# Design review: a nanobody against a Lactobacillaceae amidase domain protein

The site on this N-acetylmuramoyl-L-alanine amidase domain-containing protein from Lactobacillaceae poses a problem of mixed chemistry. Its largely helical surface sets tyrosine and phenylalanine rings and aliphatic side chains among amides and carboxylates. A binder has to cover the nonpolar parts while offering partners to any polar groups that it shuts off from water.

The target sequence, which may be one domain of the protein: MEYRYGKPEGVVVHETANYNDSISGEINYAMNHYNSAFVHSYVDDSRIINVANTDLKCWGSGGGGNARFVQFEQVEVHSADSFASEVNNAAYYTAYLLNKYGLGVQTEQNGSGTIWSHHNVSQNLVDTDHTDPDGYWTTNANSFFGTGYNMATFTELVEYYYVQF

The starting nanobody (VHH): QVQLVESGGGSVQAGGSLRLSCAASGSLSNFSFLGWYRQAPGKQRELVAAILGEINTFYADFVKGRFTISRDNAKNTVYLQMNSLKPEDTAVYYCKALSKFDFELLEVDKYWGQGTQVTVSS

Folding the sequences together gives this model.
């Protein structure tokens, strides 16, 4: 199934909200339930695994988001090491996707941009109340490092990698 | 094959300072993640500090304000400056690097050094 203009317009960053599952477990579940919901890719601290062709839309964030964006899930990890590694991999993958489709680097603002959280999609494109990955990033960055982490900080890292492609 | 070699460890009294170095056999620009870890006897290896893509730095709460991670791309070396050392900082310190994601193999490569001992006496 094609995107609304034949190619993606940006990337949506999710997290799985499943504390006790691995990347393999999340992928196995998605492969058995793809008619209900799925994203293109899964990210953890060591791997980025594509489970669907990013040239075609997925069912990750409702019709408005699905028609526009490549989407991936961050699997919930449980240590300082794995969290730092996962955030790094997610930013690198986002930069890769933006380069692949000839898109720029722009955090969502007022319904426009190339990097969206699932929270941004819920607020601006569909009538839902998802907030990921905001809480996952904030809680873990604070717990492990005594600091914040958000879409603006994430976008700085994405931009760092993007200019290297 | 990438090699990481730590140096600069040793014995120091509490309150002292040490600077650890991690020399890479190739360019640091080939890595997306560089970090320092430590392992005390009978404990799991734990992250001390990380630098992601030269711009995002993370420090474990137990070392925040006392340790600083940095990199020197010209020397292909990562540093950990350790100040106000405590006996609890006694451990083997390791450096770690992650390659940039390999889109053919669908994974990142992880590289570890052999470690350098830091001993902080009361």
């Amino acid at each position: 199934m094609e995107y609304r203009y034949g190619k993606p317009e940006g990337v949506v960053v999710h997290e799985t909200a499943n504390y006790n599952d691995s990347i393999s477990g999340e992928i196995n579940y998605a492969m058995n339930h793809y008619n209900s919901a799925f994203v293109h890719s899964y990210v953890d601290d060591s791997r980025i695994i594509n489970v669907a062709n990013t040239d075609l839309k997925c069912w990750g964030s409702g019709g408005g988001g699905n028609a526009r964006f490549v989407q991936f899930e961050q699997v919930e990890v449980h240590s300082a090491d794995s969290f730092a590694s996962e955030v790094n991999n997610a930013a690198y993958y986002t930069a890769y996707l933006l380069n692949k489709y000839g898109l720029g680097v722009q955090t969502e603002q007022n319904g426009s941009g190339t990097i969206w959280s699932h929270h941004n999609v819920s607020q601006n494109l569909v009538d839902t109340d998802h907030t990921d990955p905001d809480g996952y990033w904030t809680t873990n960055a604070n717990s492990f490092f005594g600091t914040g982490y958000n879409m603006a900080t994430f976008t700085e890292l994405v931009e760092y990698y993007y200019v290297q492609f | 094959q990438v090699q990481l070699v730590e140096s600069g460890g040793g014995s120091v009294q509490a309150g002292g300072s040490l600077r650890l170095s991690c020399a890479a056999s190739g360019s640091l620009s080939n890595f997306s993640f560089l970090g320092w870890y430590r392992q005390a006897p009978g404990k799991q290896r734990e992250l001390v500090a990380a630098i992601l893509g030269e711009i995002n730095t993370f420090y474990a709460d137990f070392v925040k304000g006392r340790f600083t991670i940095s990199r020197d791309n010209a020397k292909n070396t990562v540093y950990l400056q350790m100040n106000s050392l405590k006996p609890e900082d006694t451990a083997v310190y390791y450096c770690k690097a992650l390659s940039k994601f390999d889109f053919e193999l669908l994974e990142v490569d992880k590289y570890w050094g052999q470690g350098t001992q830091v001993t902080v006496s009361s």

All structures and outcomes here are computed predictions, untested by experiment. Residues are numbered sequentially along each chain, not by an antibody scheme. Each trial is compared with the parent sequence, meaning the best design up to that point.

In the starting model, the binder's CDR2 lies across target Asn88, Tyr149, Leu157 and Tyr160, with CDR1 beside it at target Ala84, Ser85 and Tyr161. CDR3 reaches the target's Ile48, Tyr92, Tyr93 and Tyr96, while binder Tyr37 and Lys96 meet target Asp81.

## Trial 1: K100F

The CDR3 mutation K100F is predicted to be tolerated. Binder Lys100 lies against target Tyr92 and hydrogen-bonds to Gln164. Phenylalanine gives up that bond and adds contact with target Ile48 and Asn89, but binder Phe101 loses its hold on target Ile48 and Tyr92, and binder Phe103 leaves target Tyr93. The gains and losses appear to cancel, and the parent sequence keeps lysine.

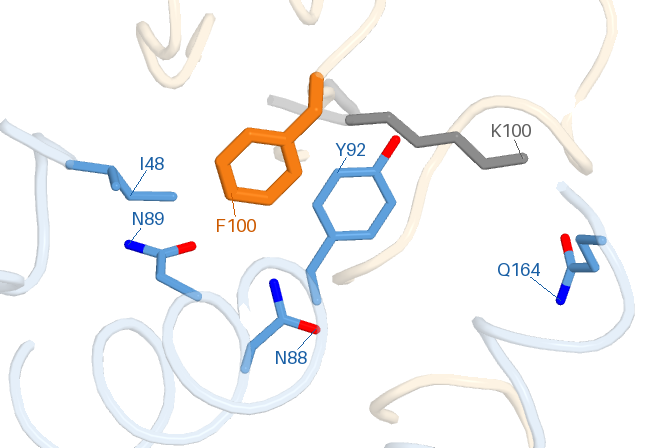
K100F is shown with the old side chain in gray, the new one in orange, and target Ile48, Asn88, Asn89, Tyr92 and Gln164 in blue. The close-ups each come from a single predicted structure, whose polar contacts are dashed; only those that persist from model to model count as bonds in the text.

## Trial 2: L52V

With L52V in CDR2, computed binding goes down sharply. Binder Leu52 rests against target Asn88 and Leu157, whereas the valine variant cannot be placed reliably on the target. A shorter, beta-branched side chain may fail to span those residues, though there is no dependable structure to confirm this. Leucine stays.

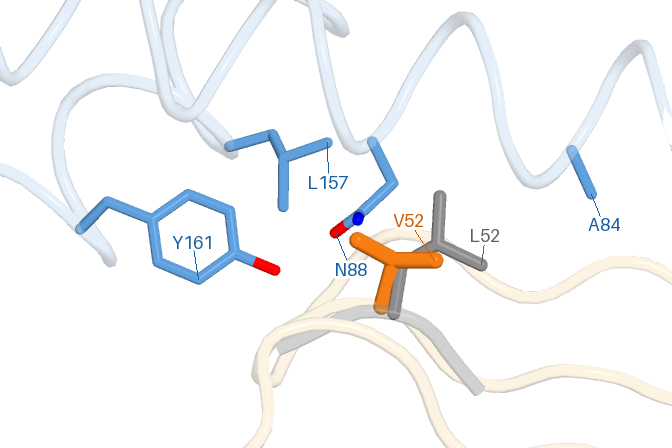
L52V is shown among target Ala84, Asn88, Leu157 and Tyr161.

## Trial 3: E54V

E54V, also in CDR2, leaves computed binding about level. Binder Glu54 both touches target Tyr160 and hydrogen-bonds to it, and valine retains only the nonpolar contact. The hydrogen bond seems to add little in this setting, perhaps because water competes for it. The mutation is not carried forward.

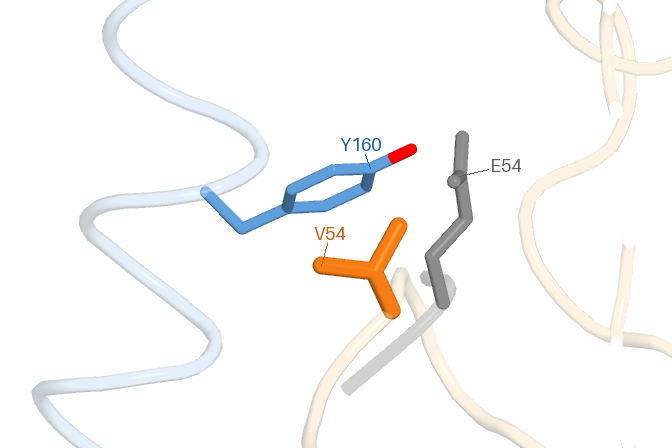
E54V is shown beside target Tyr160.

## Trial 4: K100T

The K100T variant is predicted to bind about as well as the parent sequence. Threonine stays against target Tyr92 but lacks lysine's bond to target Gln164. Binder Phe101 again loses target Ile48 and Tyr92, while binder Leu52 picks up target Val87. Position 100 appears permissive, since three quite different side chains all reach the same tyrosine and fare alike. Lysine remains.

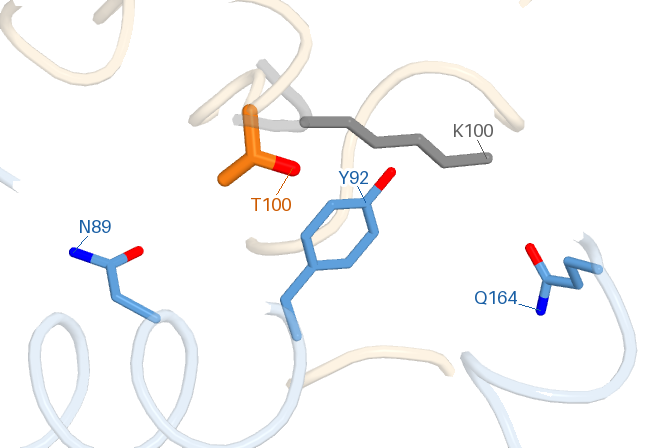
K100T is shown with target Asn89, Tyr92 and Gln164.

## Trial 5: Y59W

Y59W in CDR2 is predicted to be neutral. Binder Tyr59 only grazes target Phe144 and Phe145, and tryptophan does no more. A larger ring probably has little to offer from a position so peripheral to the interface. The parent sequence is unchanged.

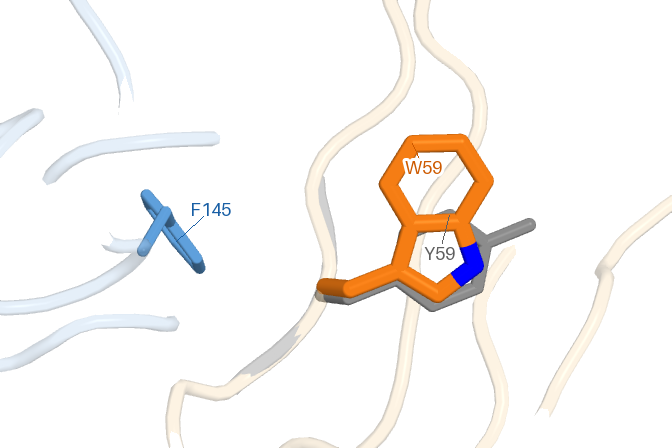
Y59W is shown near target Phe145.

## Trial 6: N56L

N56L in CDR2 is predicted to be advantageous. Binder Asn56 hydrogen-bonds to target Tyr149 and touches Leu157. Leucine instead settles against target Tyr149 and Thr153, and nearby binder Phe58 gains contact with target Val87.

The likely explanation is that this largely nonpolar patch suits a hydrocarbon side chain. An amide must shed water to enter an interface, and its hydrogen bond may do little more than repay that cost, whereas burying leucine is favorable in itself. N56L joins the parent sequence.

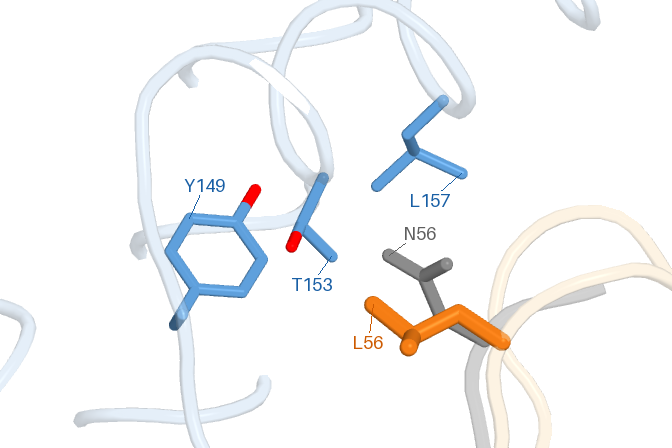
N56L is shown with target Tyr149, Thr153 and Leu157.

## Trial 7: F101W

Computed binding hardly moves with the CDR3 mutation F101W. Binder Phe101 contacts target Ile48 and Tyr92, and the larger indole extends this to Tyr93 and Tyr96. Elsewhere, binder Glu107 meets target Arg47, but binder Lys110 loses its salt bridge to target Asp45. The wider aromatic coverage may be offset by adjustments along the loop. Phenylalanine is retained.

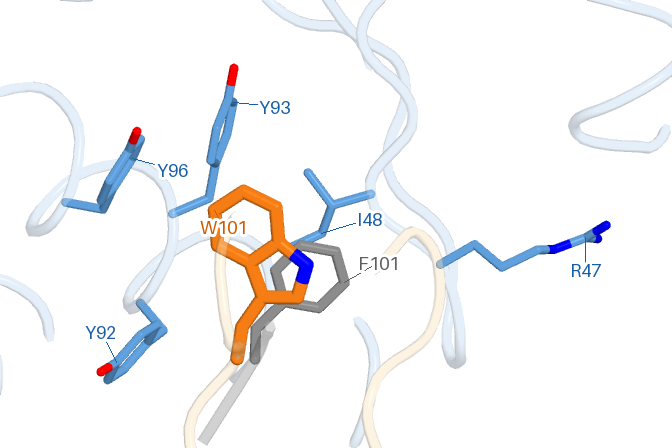
F101W is shown with target Arg47, Ile48, Tyr92, Tyr93 and Tyr96.

## Trial 8: G53Y and K96R

Together, G53Y in CDR2 and K96R in CDR3 are predicted to be severely damaging. The backbone of binder Gly53 hydrogen-bonds to target Tyr161. Tyrosine loses this bond, forms another to the backbone of target Ala84, and presses on Asn88 and Leu157, the target residues that binder Leu52 covers. Binder Phe33 loses its packing with target Ser85 and Asn88, as does binder Glu54 with target Tyr160.

Arginine at binder position 96 preserves the salt bridge to target Asp81. Crowding by the tyrosine is therefore a plausible cause, but neither mutation is tested alone. Both are dropped.

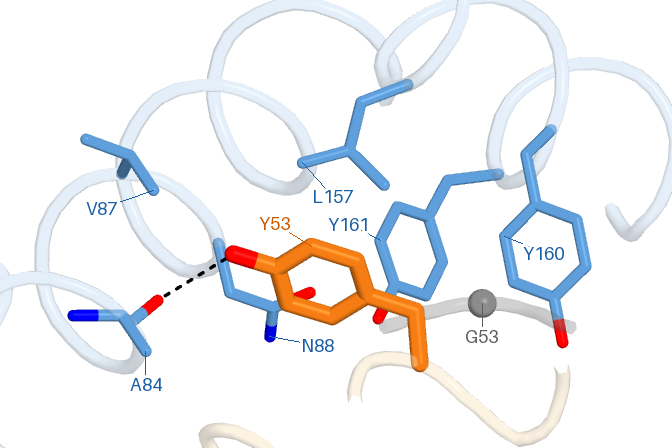
G53Y is shown among target Ala84, Val87, Asn88, Leu157, Tyr160 and Tyr161.

## Trial 9: L52F

The L52F variant is predicted to bind far worse. Where binder Leu52 fits against target Asn88 and Leu157, phenylalanine yields no trustworthy arrangement of the complex. As the smaller valine also fares badly, the position seems to need a particular shape as well as hydrophobicity. The parent sequence keeps leucine.

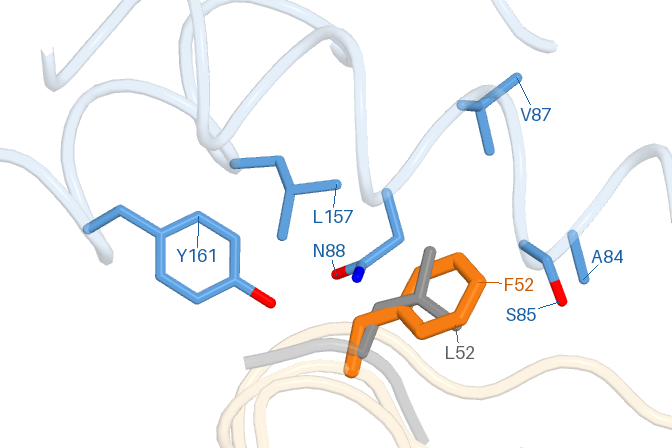
L52F is shown with target Ala84, Ser85, Val87, Asn88, Leu157 and Tyr161.

## Trial 10: L52Y and K110Y

Pairing L52Y with the CDR3 mutation K110Y sends computed binding steeply down. In the parent sequence, binder Leu52 contacts target Asn88 and Leu157, and binder Lys110 makes a salt bridge to target Asp45 and a hydrogen bond to Ser46. The variant's placement is too uncertain to assign new contacts. The earlier results at position 52 cast suspicion on L52Y, although K110Y may contribute. Neither is kept.

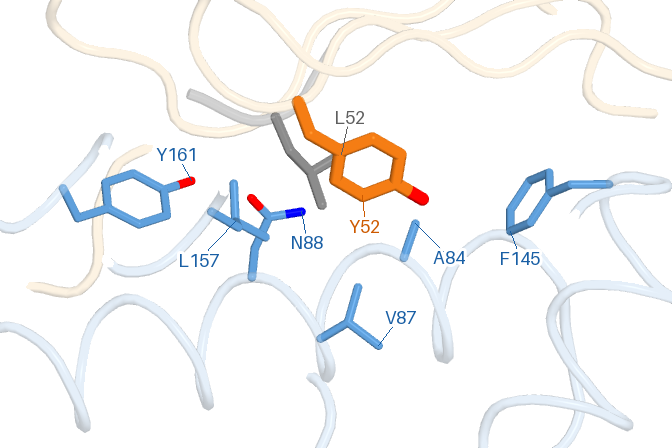
L52Y is shown with target Ala84, Val87, Asn88, Phe145, Leu157 and Tyr161.

## Trial 11: I55M

I55M in CDR2 is predicted to be damaging. Binder Ile55 sits against Glu156, Leu157 and Tyr160 on a target helix, and methionine keeps only Glu156. The compact, branched isoleucine probably fits between these helical turns in a way that a flexible, unbranched chain does not. Isoleucine stays.

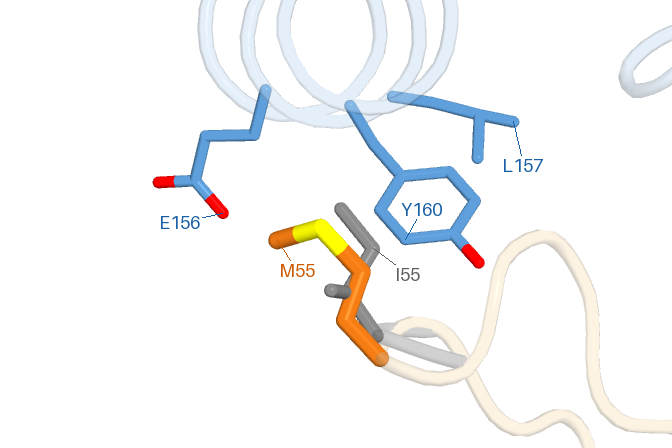
I55M is shown beside target Glu156, Leu157 and Tyr160.

## Trial 12: K96N

Computed binding goes down with K96N. Binder Lys96 forms a salt bridge with target Asp81, while the shorter, neutral asparagine finds no lasting partner. Binder Tyr37 also loses its hydrogen bond to that aspartate, which suggests that the carboxylate is left poorly compensated.

Packing shifts farther away too: binder Phe33 leaves target Asn88, binder Leu56 trades target Tyr149 for Leu157, and binder Leu52 gains target Ala84. The parent sequence retains lysine.

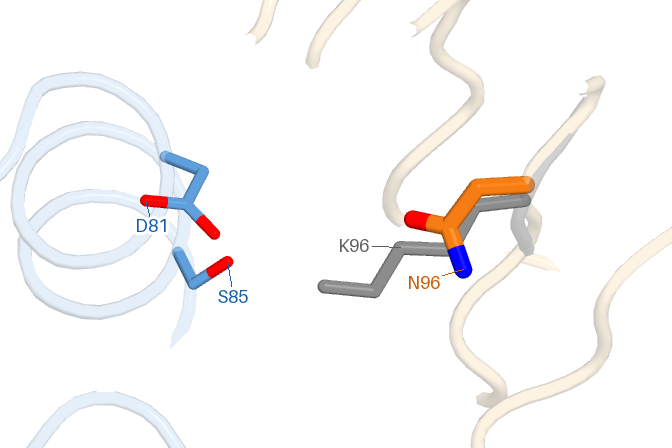
K96N is shown with target Asp81 and Ser85.

## Trial 13: K110L

K110L is predicted to be tolerated. Leucine gives up binder Lys110's interactions with target Asp45 and Ser46 without replacing them, and binder Phe33 loses contact with target Asn88. Set against K96N, this suggests that salt bridges differ in value here, perhaps because water more readily stands in for this one. The mutation is not adopted.

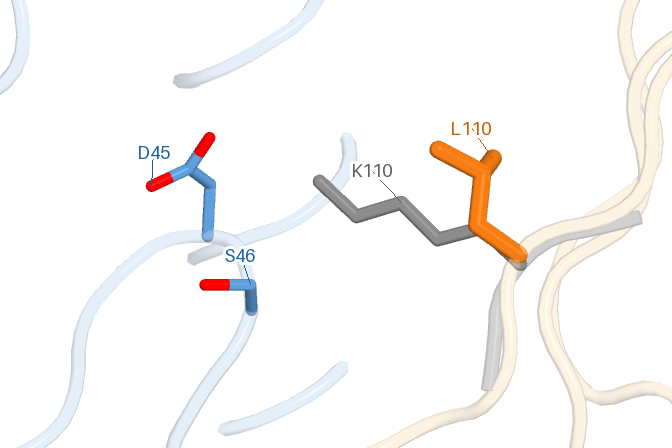
K110L is shown near target Asp45 and Ser46.

## Trial 14: L105T and L106Y

With L105T and L106Y together in CDR3, the design is predicted to bind better. Binder position 105 has no persistent target contact as leucine or threonine, and position 106 only brushes target Arg47, Ile48 and Asn50 before and after. The contacts do not explain the gain, and neither mutation can be credited alone. A change in the loop's preferred shape is one possibility. Both enter the parent sequence.

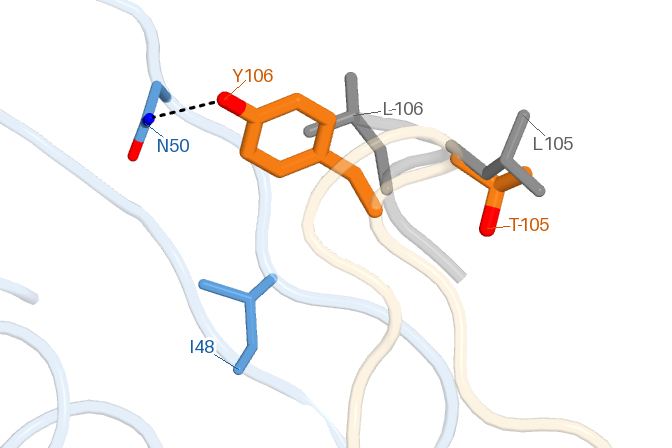
L105T and L106Y are shown with target Ile48 and Asn50.

## Trial 15: T105Y

T105Y is predicted to be damaging. Neither threonine nor tyrosine at this binder position engages the target steadily, so contacts again give no explanation. A bulky ring might act indirectly through the conformation of CDR3. Threonine is kept.

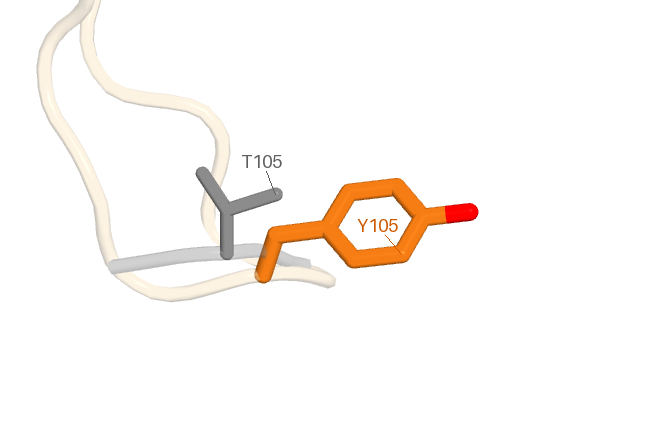
T105Y is shown with no target residue close enough to be drawn.

## Trial 16: E54V and K110V

When E54V is combined with K110V, computed binding goes down by a large margin. Binder Val54 still touches target Tyr160 but cannot hydrogen-bond to it, and binder Val110 loses lysine's links to target Asp45 and Ser46.

Similar losses are tolerated separately with E54V and K110L, so they do not readily account for the drop. They may cost more together, or valine may suit position 110 less well than leucine. The parent sequence has also changed since those trials. Neither mutation is carried forward.

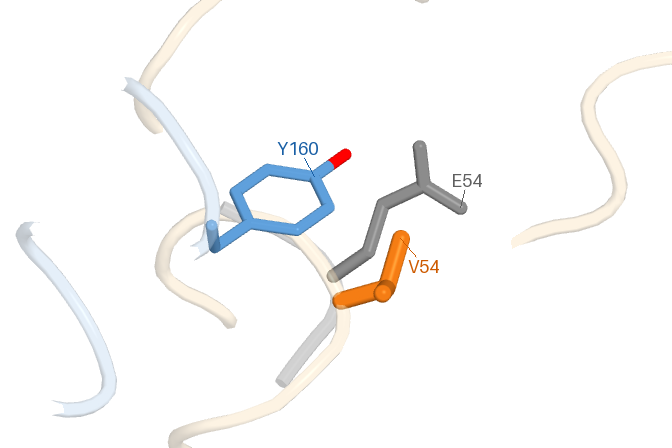
E54V is shown next to target Tyr160.

## Trial 17: V108T

Computed binding goes up with V108T in CDR3. Binder Val108 shares a backbone-to-backbone hydrogen bond with target Ser46, which threonine only skims. The added contacts lie elsewhere: binder Phe101 reaches target Asn89, binder Phe103 reaches target Ile48, and binder Ser32 gains a backbone hydrogen bond to target Asn88. Exchanging a methyl for a hydroxyl barely alters size, but it may let the loop settle with its aromatic rings better placed. V108T is kept.

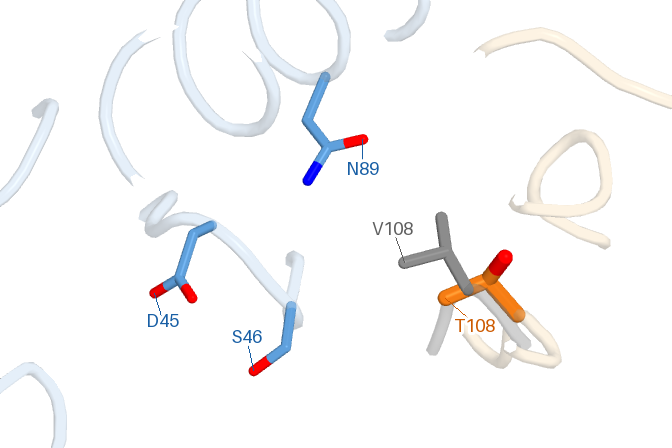
V108T is shown with target Asp45, Ser46 and Asn89.

## The final design: N56L, L105T, L106Y and V108T

The best design overall carries these four mutations. It is predicted to bind far better than the starting nanobody, and its interface is modelled with confidence. In this model, binder Tyr106 rests against target Ile48 and Asn50.

The final sequence: QVQLVESGGGSVQAGGSLRLSCAASGSLSNFSFLGWYRQAPGKQRELVAAILGEILTFYADFVKGRFTISRDNAKNTVYLQMNSLKPEDTAVYYCKALSKFDFETYETDKYWGQGTQVTVSS

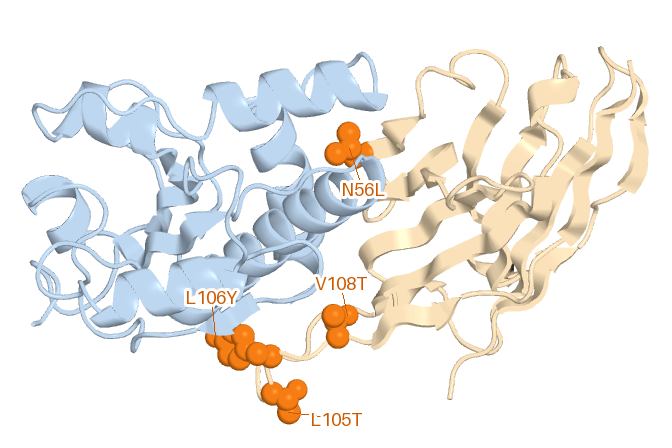
The whole final complex is shown with the target in pale blue, the binder in pale orange, and the side chains that differ from the start as orange spheres.

## What this target wants from a binder

The predictions favor closely fitted aliphatic side chains in CDR2: binder Leu52 against target Asn88 and Leu157, binder Ile55 along target Glu156, Leu157 and Tyr160, and binder Leu56 on target Tyr149 and Thr153. They disfavor valine or an aromatic ring at position 52 and methionine at 55. Glycine is the cautious choice at binder position 53, although tyrosine is tested there only alongside another mutation.

The models also favor a positive partner for target Asp81, supplied by binder Lys96 with a supporting hydrogen bond from binder Tyr37. The binder's Glu54 and Lys110 each appear replaceable alone, but valine at both is a combination to avoid.

In CDR3, binder Phe101 and Phe103 cover the target's Ile48 and neighboring tyrosines. Tryptophan at 101 brings no predicted advantage, and position 100 accepts varied side chains. Farther along the loop, the predictions favor binder Thr105 paired with Tyr106, along with Thr108, and disfavor tyrosine at 105. These positions make little direct contact, so their effect on computed binding may come from how they shape the loop.